Biochemist: The target is a DUF6922 domain-containing protein from Chloroflexota: MAARNRSSHTSIPLAPNGLPASSDWLFPEYDFEKMTPKKHYSTIIERILERGRWDEINWLFDHYGEKQVKQWVRQHGFQGLSRRSFALWKLVLGIKRYRRPWWAKIDNAWPY

The starting nanobody, numbered sequentially like the target, is: EVQLVESGGGLVQPGGSLRLSCAASGRTFGLLLVGWFRQAPGKGRELVASIMVGRSITYYPDSVEGRFTISRDNAKRMVYLQMNSLRAEDTAVYYCAAIALDEYNPFFDYWGQGTQVTVSS

This is the structural model for those sequences.
Amino acid sequence: MAARNRSSHTSIPLAPNGLPASSDWLFPEYDFEKMTPKKHYSTIIERILERGRWDEINWLFDHYGEKQVKQWVRQHGFQGLSRRSFALWKLVLGIKRYRRPWWAKIDNAWPY
Amino acid sequence: EVQLVESGGGLVQPGGSLRLSCAASGRTFGLLLVGWFRQAPGKGRELVASIMVGRSITYYPDSVEGRFTISRDNAKRMVYLQMNSLRAEDTAVYYCAAIALDEYNPFFDYWGQGTQVTVSS
């Protein structure tokens, strides 16, 4: 039985591109091997918060830091996350105020 | 499944301090979001602190910020609420509650039985 150091920061296996090796399936529209955490940070934050495994989520917080992830959720979470995921991450990150587009505040008479 | 047991409630004078404890079992401790809620008679439950246990990310509403501190002890599988500068309006039943983060359910489905805090001169 192998003992594993599982502090709050995980040692998830990484692909050569620097992303968790397990996360390829989250990015079907991309050539995964050409993605980088720097260039694709917004999509990576979005997909891992929405559908990531817990070890991928831990990597996300380790790599980008709580402040950057919280700011991403404040700026983009309303539009970028499902209602369930947005509710969860607002609570986890203590987000009281967040960006909403003006059209999201209007109950217009537009049909279905 | 998560089991939660609160302790540490009691009677305390205004300006005093009290520390509540929440023992958590039944699931990986570091995958919990633990919250303390309070409910005064005739009122709804109010979140007063939360902690994402695995990363020690905390949240407080304005009504208690600066007076209440949530913390954890991984070895003992405990979450604590330190309450300082207590006031009469802090009188309530305090509940420990949790979300299991690997369930991706934004509802606190796991609750302790509550512990009474009474602030009275």

Structural biologist: Every structure and binding outcome here is a computer prediction, not a measurement.

Biochemist: How does I57T+L101G+P106V compare with the starting reference?

Structural biologist: Binder Ile57 rests against target Phe61 and Glu66, Leu101 against target Trp54, and Pro106 against target Arg84, Ala87 and Leu88. Predicted binding is greatly reduced, with no reliable pose. Lost nonpolar surface and a looser CDR3 may both contribute.

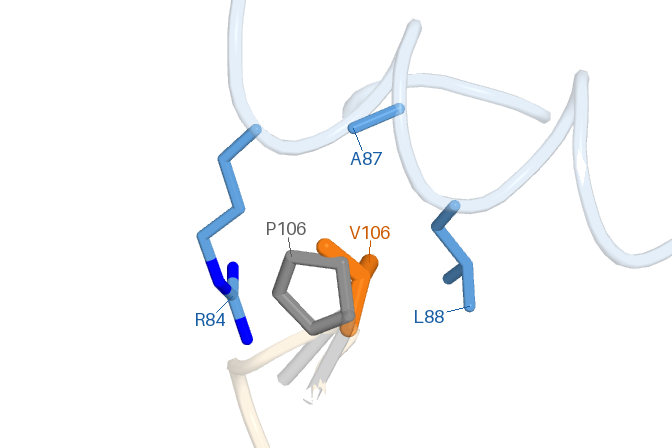
P106V is overlaid on the reference pose near target Arg84, Ala87 and Leu88, with the old side chain gray, the new orange and the target blue. These views use one predicted model apiece and draw its polar contacts as dashes; only those that persist from model to model count as bonds in the text.

Biochemist: What about L33Y+R55E+Y104N?

Structural biologist: Binder Leu33 meets target Leu91 and Val92, and Tyr104 meets target Leu88. Binder Arg55 lies on target Phe61 and forms a salt bridge with target Asp62. This candidate underperforms badly in silico. Its placement is uncertain, but glutamate could repel that aspartate.

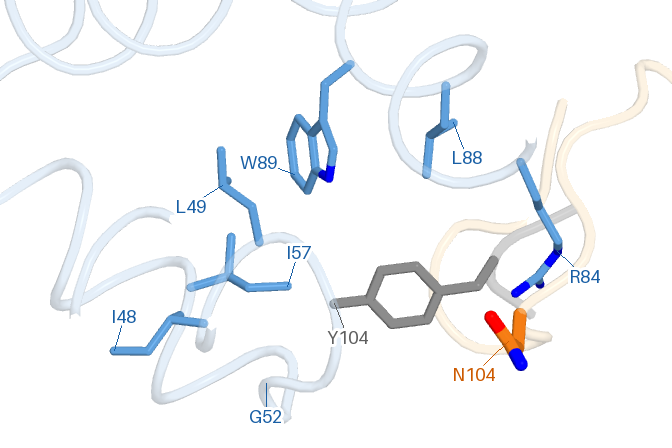
Y104N is overlaid on the reference pose near target Arg84 and Leu88.

Biochemist: And S50M+R55Y+Y59R?

Structural biologist: Besides Arg55, this replaces binder Ser50, which grazes target Leu91, and Tyr59, which contacts target Gly94 and Lys96. It is a poorer predicted binder without a clear pose. Losing the salt bridge or adding positive charge near Lys96 might be responsible.

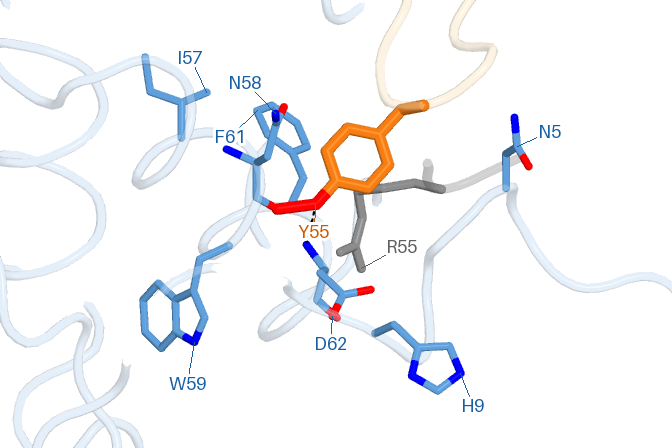
R55Y is shown with target Asn58, Phe61 and Asp62.

Biochemist: What does R55N+N105E do?

Structural biologist: Binder Arg55 pairs with target Asp62, while Asn105 only brushes target Arg84. Predicted binding falls sharply. No dependable pose emerges, though a short, neutral asparagine cannot reproduce arginine's ion pair.

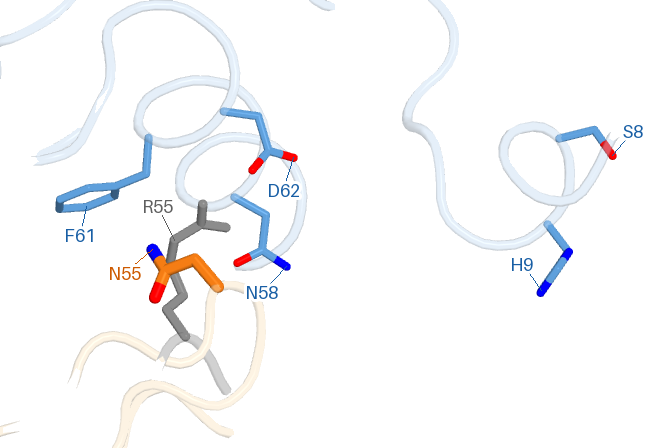
R55N is shown with target Asn58, Phe61 and Asp62.

Biochemist: How about G54S+L101V+F108S?

Structural biologist: Binder Gly54 has no stable contact, Leu101 touches target Trp54, and Phe108 touches target Leu91. The candidate is a much poorer predicted binder, with unresolved contacts. Smaller side chains plausibly leave those hydrophobic partners uncovered.

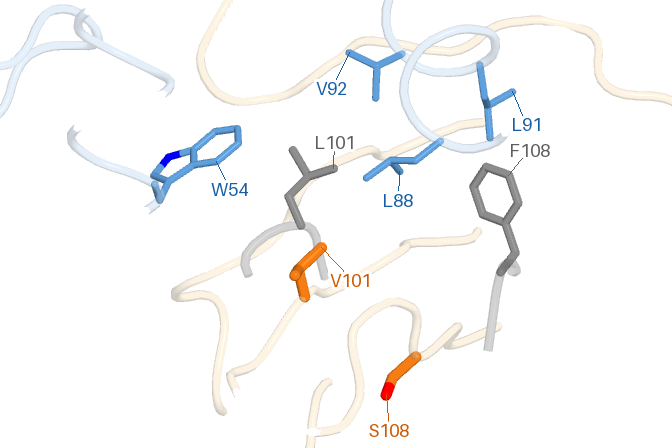
L101V+F108S is overlaid on the reference pose near target Trp54 and Leu91.

Biochemist: And R55H alone?

Structural biologist: Again the binder gives up the arginine facing target Phe61 and Asp62. Predicted binding is reduced and the pose is uncertain. Histidine is mostly neutral, so the salt bridge probably matters in this background.

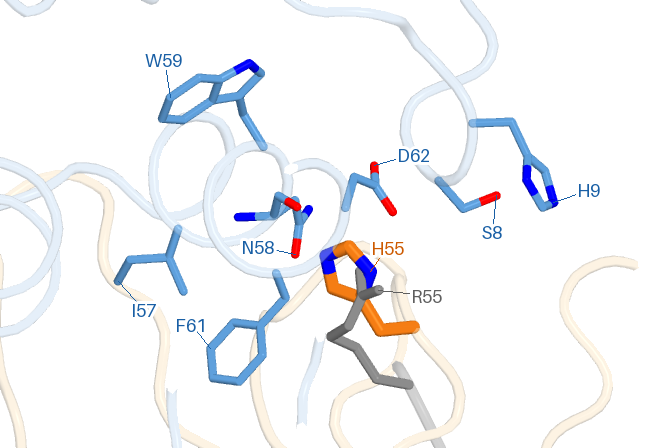
R55H is shown with target Asn58, Phe61 and Asp62.

Biochemist: What happens with R55H+Y104R+N105S?

Structural biologist: This also replaces binder Tyr104, on target Leu88, and Asn105, near target Arg84. It outperforms the start in silico and becomes the reference. Binder His55 hydrogen-bonds to target Asn58 and lies against it and Phe61. Binder Arg104 hydrogen-bonds to the backbone of target Leu49, Glu50 and Gly52, while its own backbone bonds to target Arg84. Binder Ser105 makes only faint contact.

Arginine suits the carbonyls exposed at a helix end, which may explain the gain. Since R55H alone hurts, the CDR3 mutations apparently compensate, although neither is tested separately.

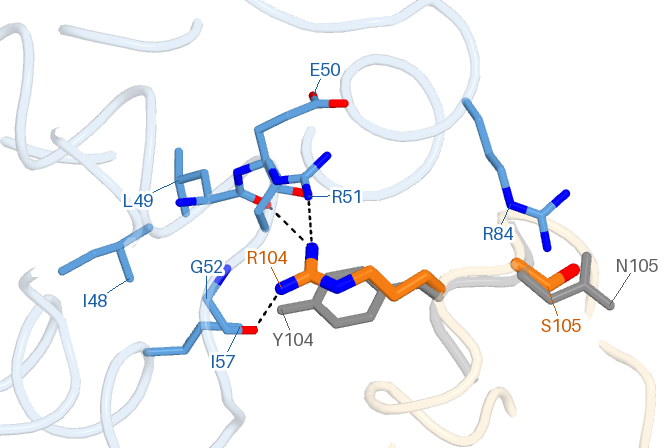
Y104R+N105S is shown with target Leu49, Glu50, Gly52 and Arg84.

Biochemist: What about T58L+Y59V?

Structural biologist: Binder Thr58 has no lasting contact, and Tyr59 meets target Gly94 and Lys96. Predicted binding is improved, so both mutations join the reference. Binder Val59 keeps only Gly94, and Leu58 finds no partner. These contacts don't explain the gain.

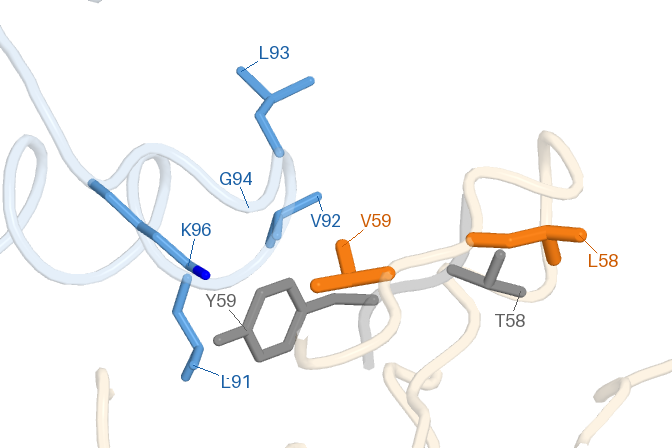
T58L+Y59V is shown with target Gly94 and Lys96.

Biochemist: And H55N+R104Y?

Structural biologist: Binder His55 bonds to target Asn58, and Arg104 to the target backbone. The result is a far poorer predicted binder with no settled pose. Tyrosine probably cannot replace arginine's hydrogen bonds, though the asparagine may also cost something.

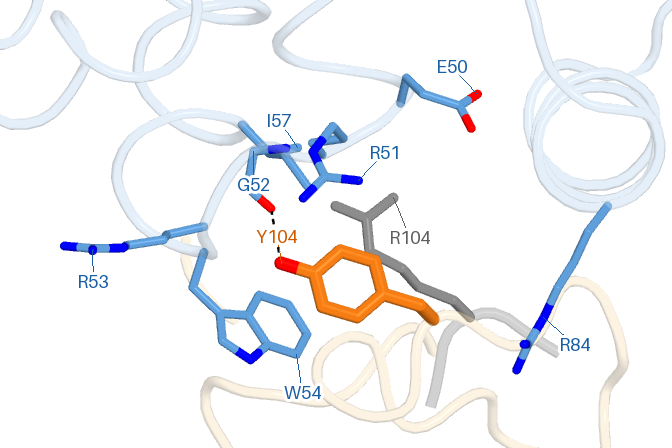
R104Y is shown with target Glu50, Gly52 and Arg84.

Biochemist: How does L31F+F108N fare?

Structural biologist: Binder Leu31 sits on target Trp54, and Phe108 on target Leu91. Predicted binding is strongly reduced. The nanobody shifts, its Phe31 merely skimming Trp54 and its Asn108 grazing target Arg84. Binder Phe37 and Leu47 now cover Leu91, but Arg104 loses its bonds to target Leu49 and Glu50. The original hydrophobic residues may help hold the orientation.

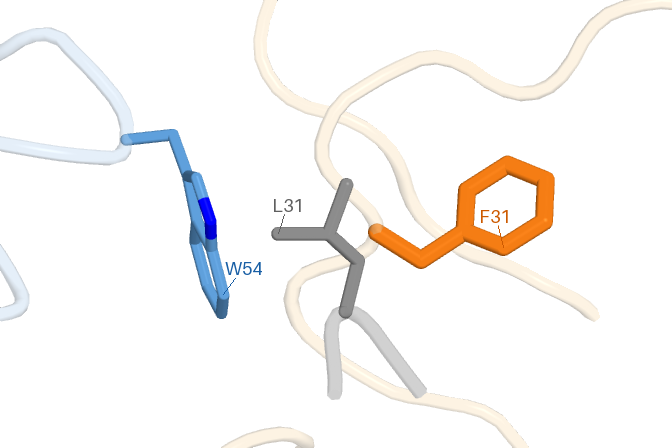
L31F is shown with target Trp54.

Biochemist: What about F29D+G30D?

Structural biologist: Neither CDR1 residue consistently touches the target. The candidate underperforms heavily in silico, with no trustworthy pose, and lost direct contacts cannot account for it.

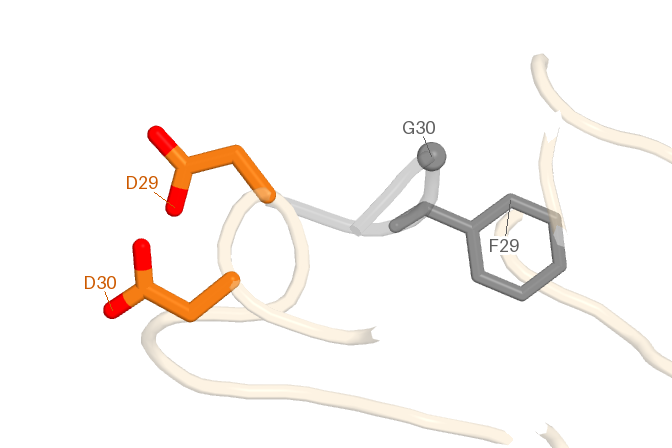
F29D+G30D is overlaid on the reference pose, with no target residue close enough to draw.

Biochemist: And M52S+R104S+P106R?

Structural biologist: Binder Met52 contacts target Trp54, Phe61 and Val92, Arg104 holds the target backbone, and Pro106 meets target Arg84, Ala87 and Leu88. Predicted binding drops steeply. The new contacts are unclear, but serines likely sacrifice both packing and reach.

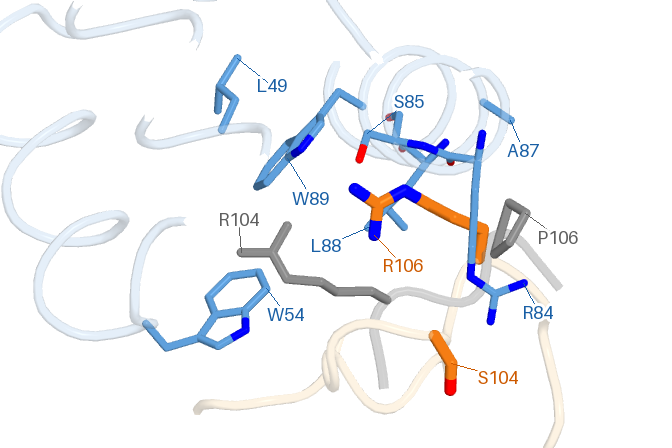
R104S+P106R is overlaid on the reference pose near target Leu49, Arg84 and Leu88.

Biochemist: What does F29D do alone?

Structural biologist: Binder Phe29 has no regular target partner. This is a much poorer predicted binder, lacking a defined pose, so G30D isn't needed for the loss. Perhaps the ring supports CDR1 from within, where a charge would fit badly.

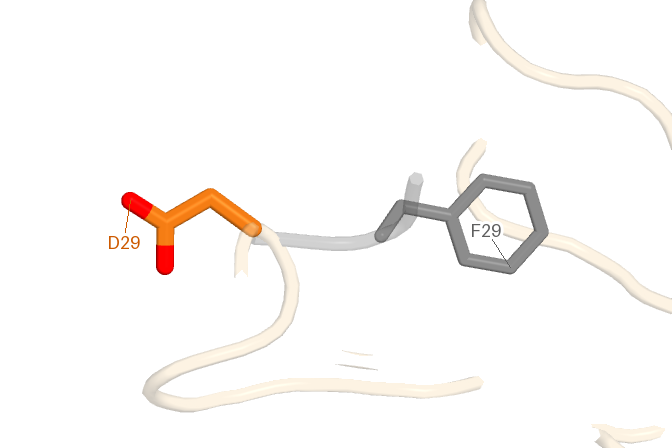
F29D is overlaid on the reference pose, with no target residue close enough to draw.

Biochemist: How about I57V+S105V+F108Y?

Structural biologist: Binder Ile57 lies against target Phe61, Glu66 and Leu93, Ser105 brushes target Arg84 and Leu88, and Phe108 covers target Leu91. Predicted binding is greatly reduced, leaving the placement uncertain. Such modest changes suggest a close fit, but none can be singled out.

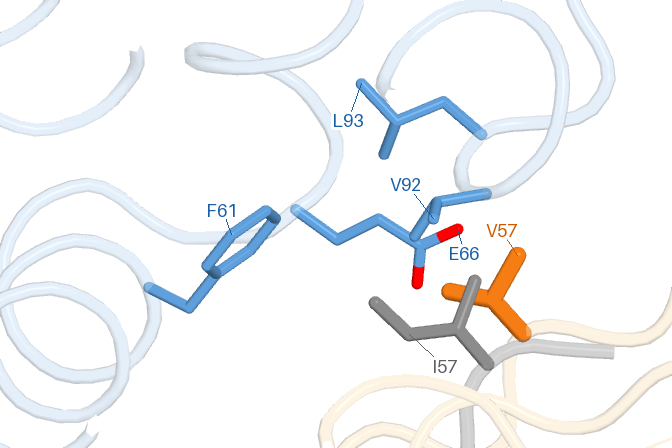
I57V is shown with target Phe61, Glu66 and Leu93.

Biochemist: And H55Q?

Structural biologist: Binder His55 bonds to target Asn58 and leans on target Phe61. This candidate is a better predicted binder and the new reference. Gln55 keeps both interactions, and its flexible amide may reach a better geometry.

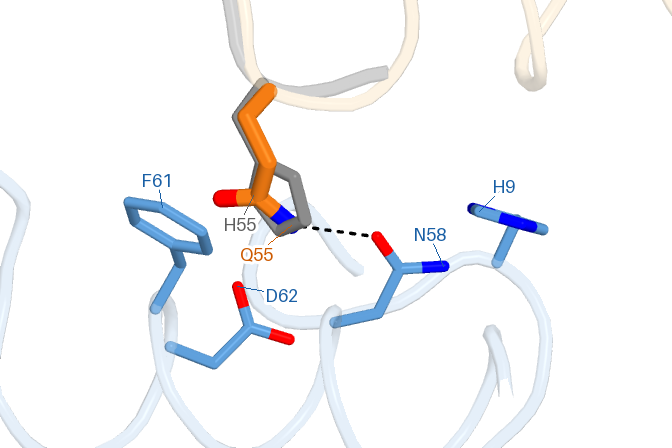
H55Q is shown with target Asn58, Phe61 and Asp62.

Biochemist: What about V53L+L58T+E103S?

Structural biologist: Binder Val53 and Leu58 lack steady contacts, and Glu103 grazes target Arg84. The candidate outperforms the reference in silico and replaces it. Binder Leu53 lightly touches target Trp54, while Ser103 and the restored Thr58 have no stable partner.

Elsewhere, binder Leu32 gains packing against target Leu88 and Trp89, and Leu31 trades its packing for a backbone hydrogen bond to target Trp54. Binder Arg104 and Pro106 lose their hold on target Arg84. The loops may be settling differently, but no single mutation can take the credit.

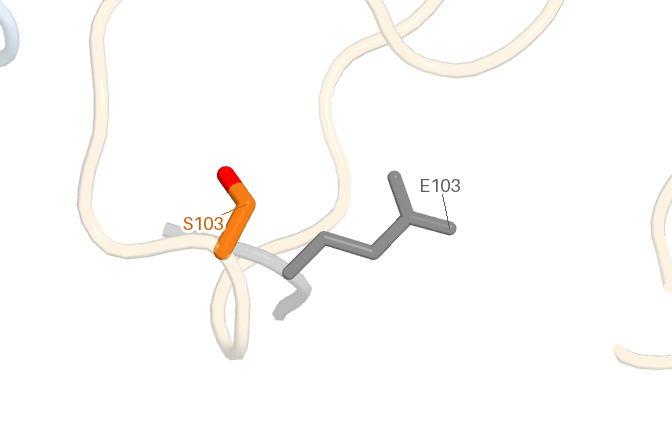
E103S is shown, with no target residue close enough to draw.

Biochemist: Which design is best overall?

Structural biologist: That last one, carrying V53L+R55Q+Y59V+E103S+Y104R+N105S, is a far better predicted binder than the start: EVQLVESGGGLVQPGGSLRLSCAASGRTFGLLLVGWFRQAPGKGRELVASIMLGQSITVYPDSVEGRFTISRDNAKRMVYLQMNSLRAEDTAVYYCAAIALDSRSPFFDYWGQGTQVTVSS

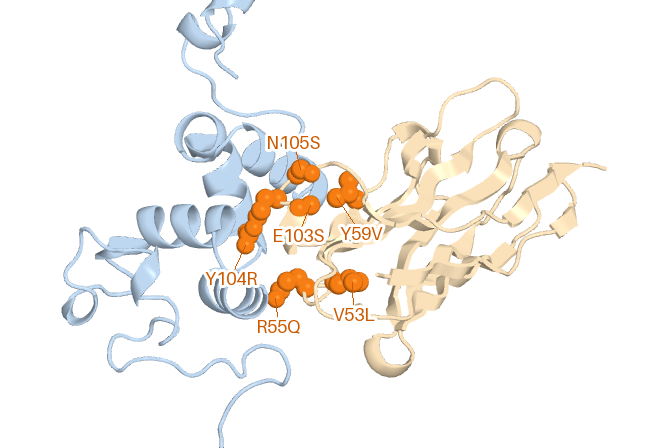
The final complex has the target pale blue, the binder pale orange and side chains differing from the start as orange spheres.

Biochemist: So what does this target want from a binder?

Structural biologist: The predictions favor hydrophobic cover for its helices. Binder Leu32, Leu33, Ile99 and Phe108 cover the patch formed by target Leu88, Trp89, Leu91 and Val92. Binder Met52 and Ile57 meet target Phe61, Leu101 meets target Trp54, and Pro106 meets target Ala87.

Around that core they favor polar side chains: binder Arg104 for the backbone of target Glu50 and Gly52, and binder Gln55 for hydrogen bonds to target Asn58 and Asp62. The binder's own Asp62 keeps a salt bridge to target Lys96, and valine suffices at binder position 59.

They disfavor aspartate in place of binder Phe29. Shrinking the hydrophobic contact residues, making them polar or removing Arg104 also looks costly, though that evidence comes only from combined mutations.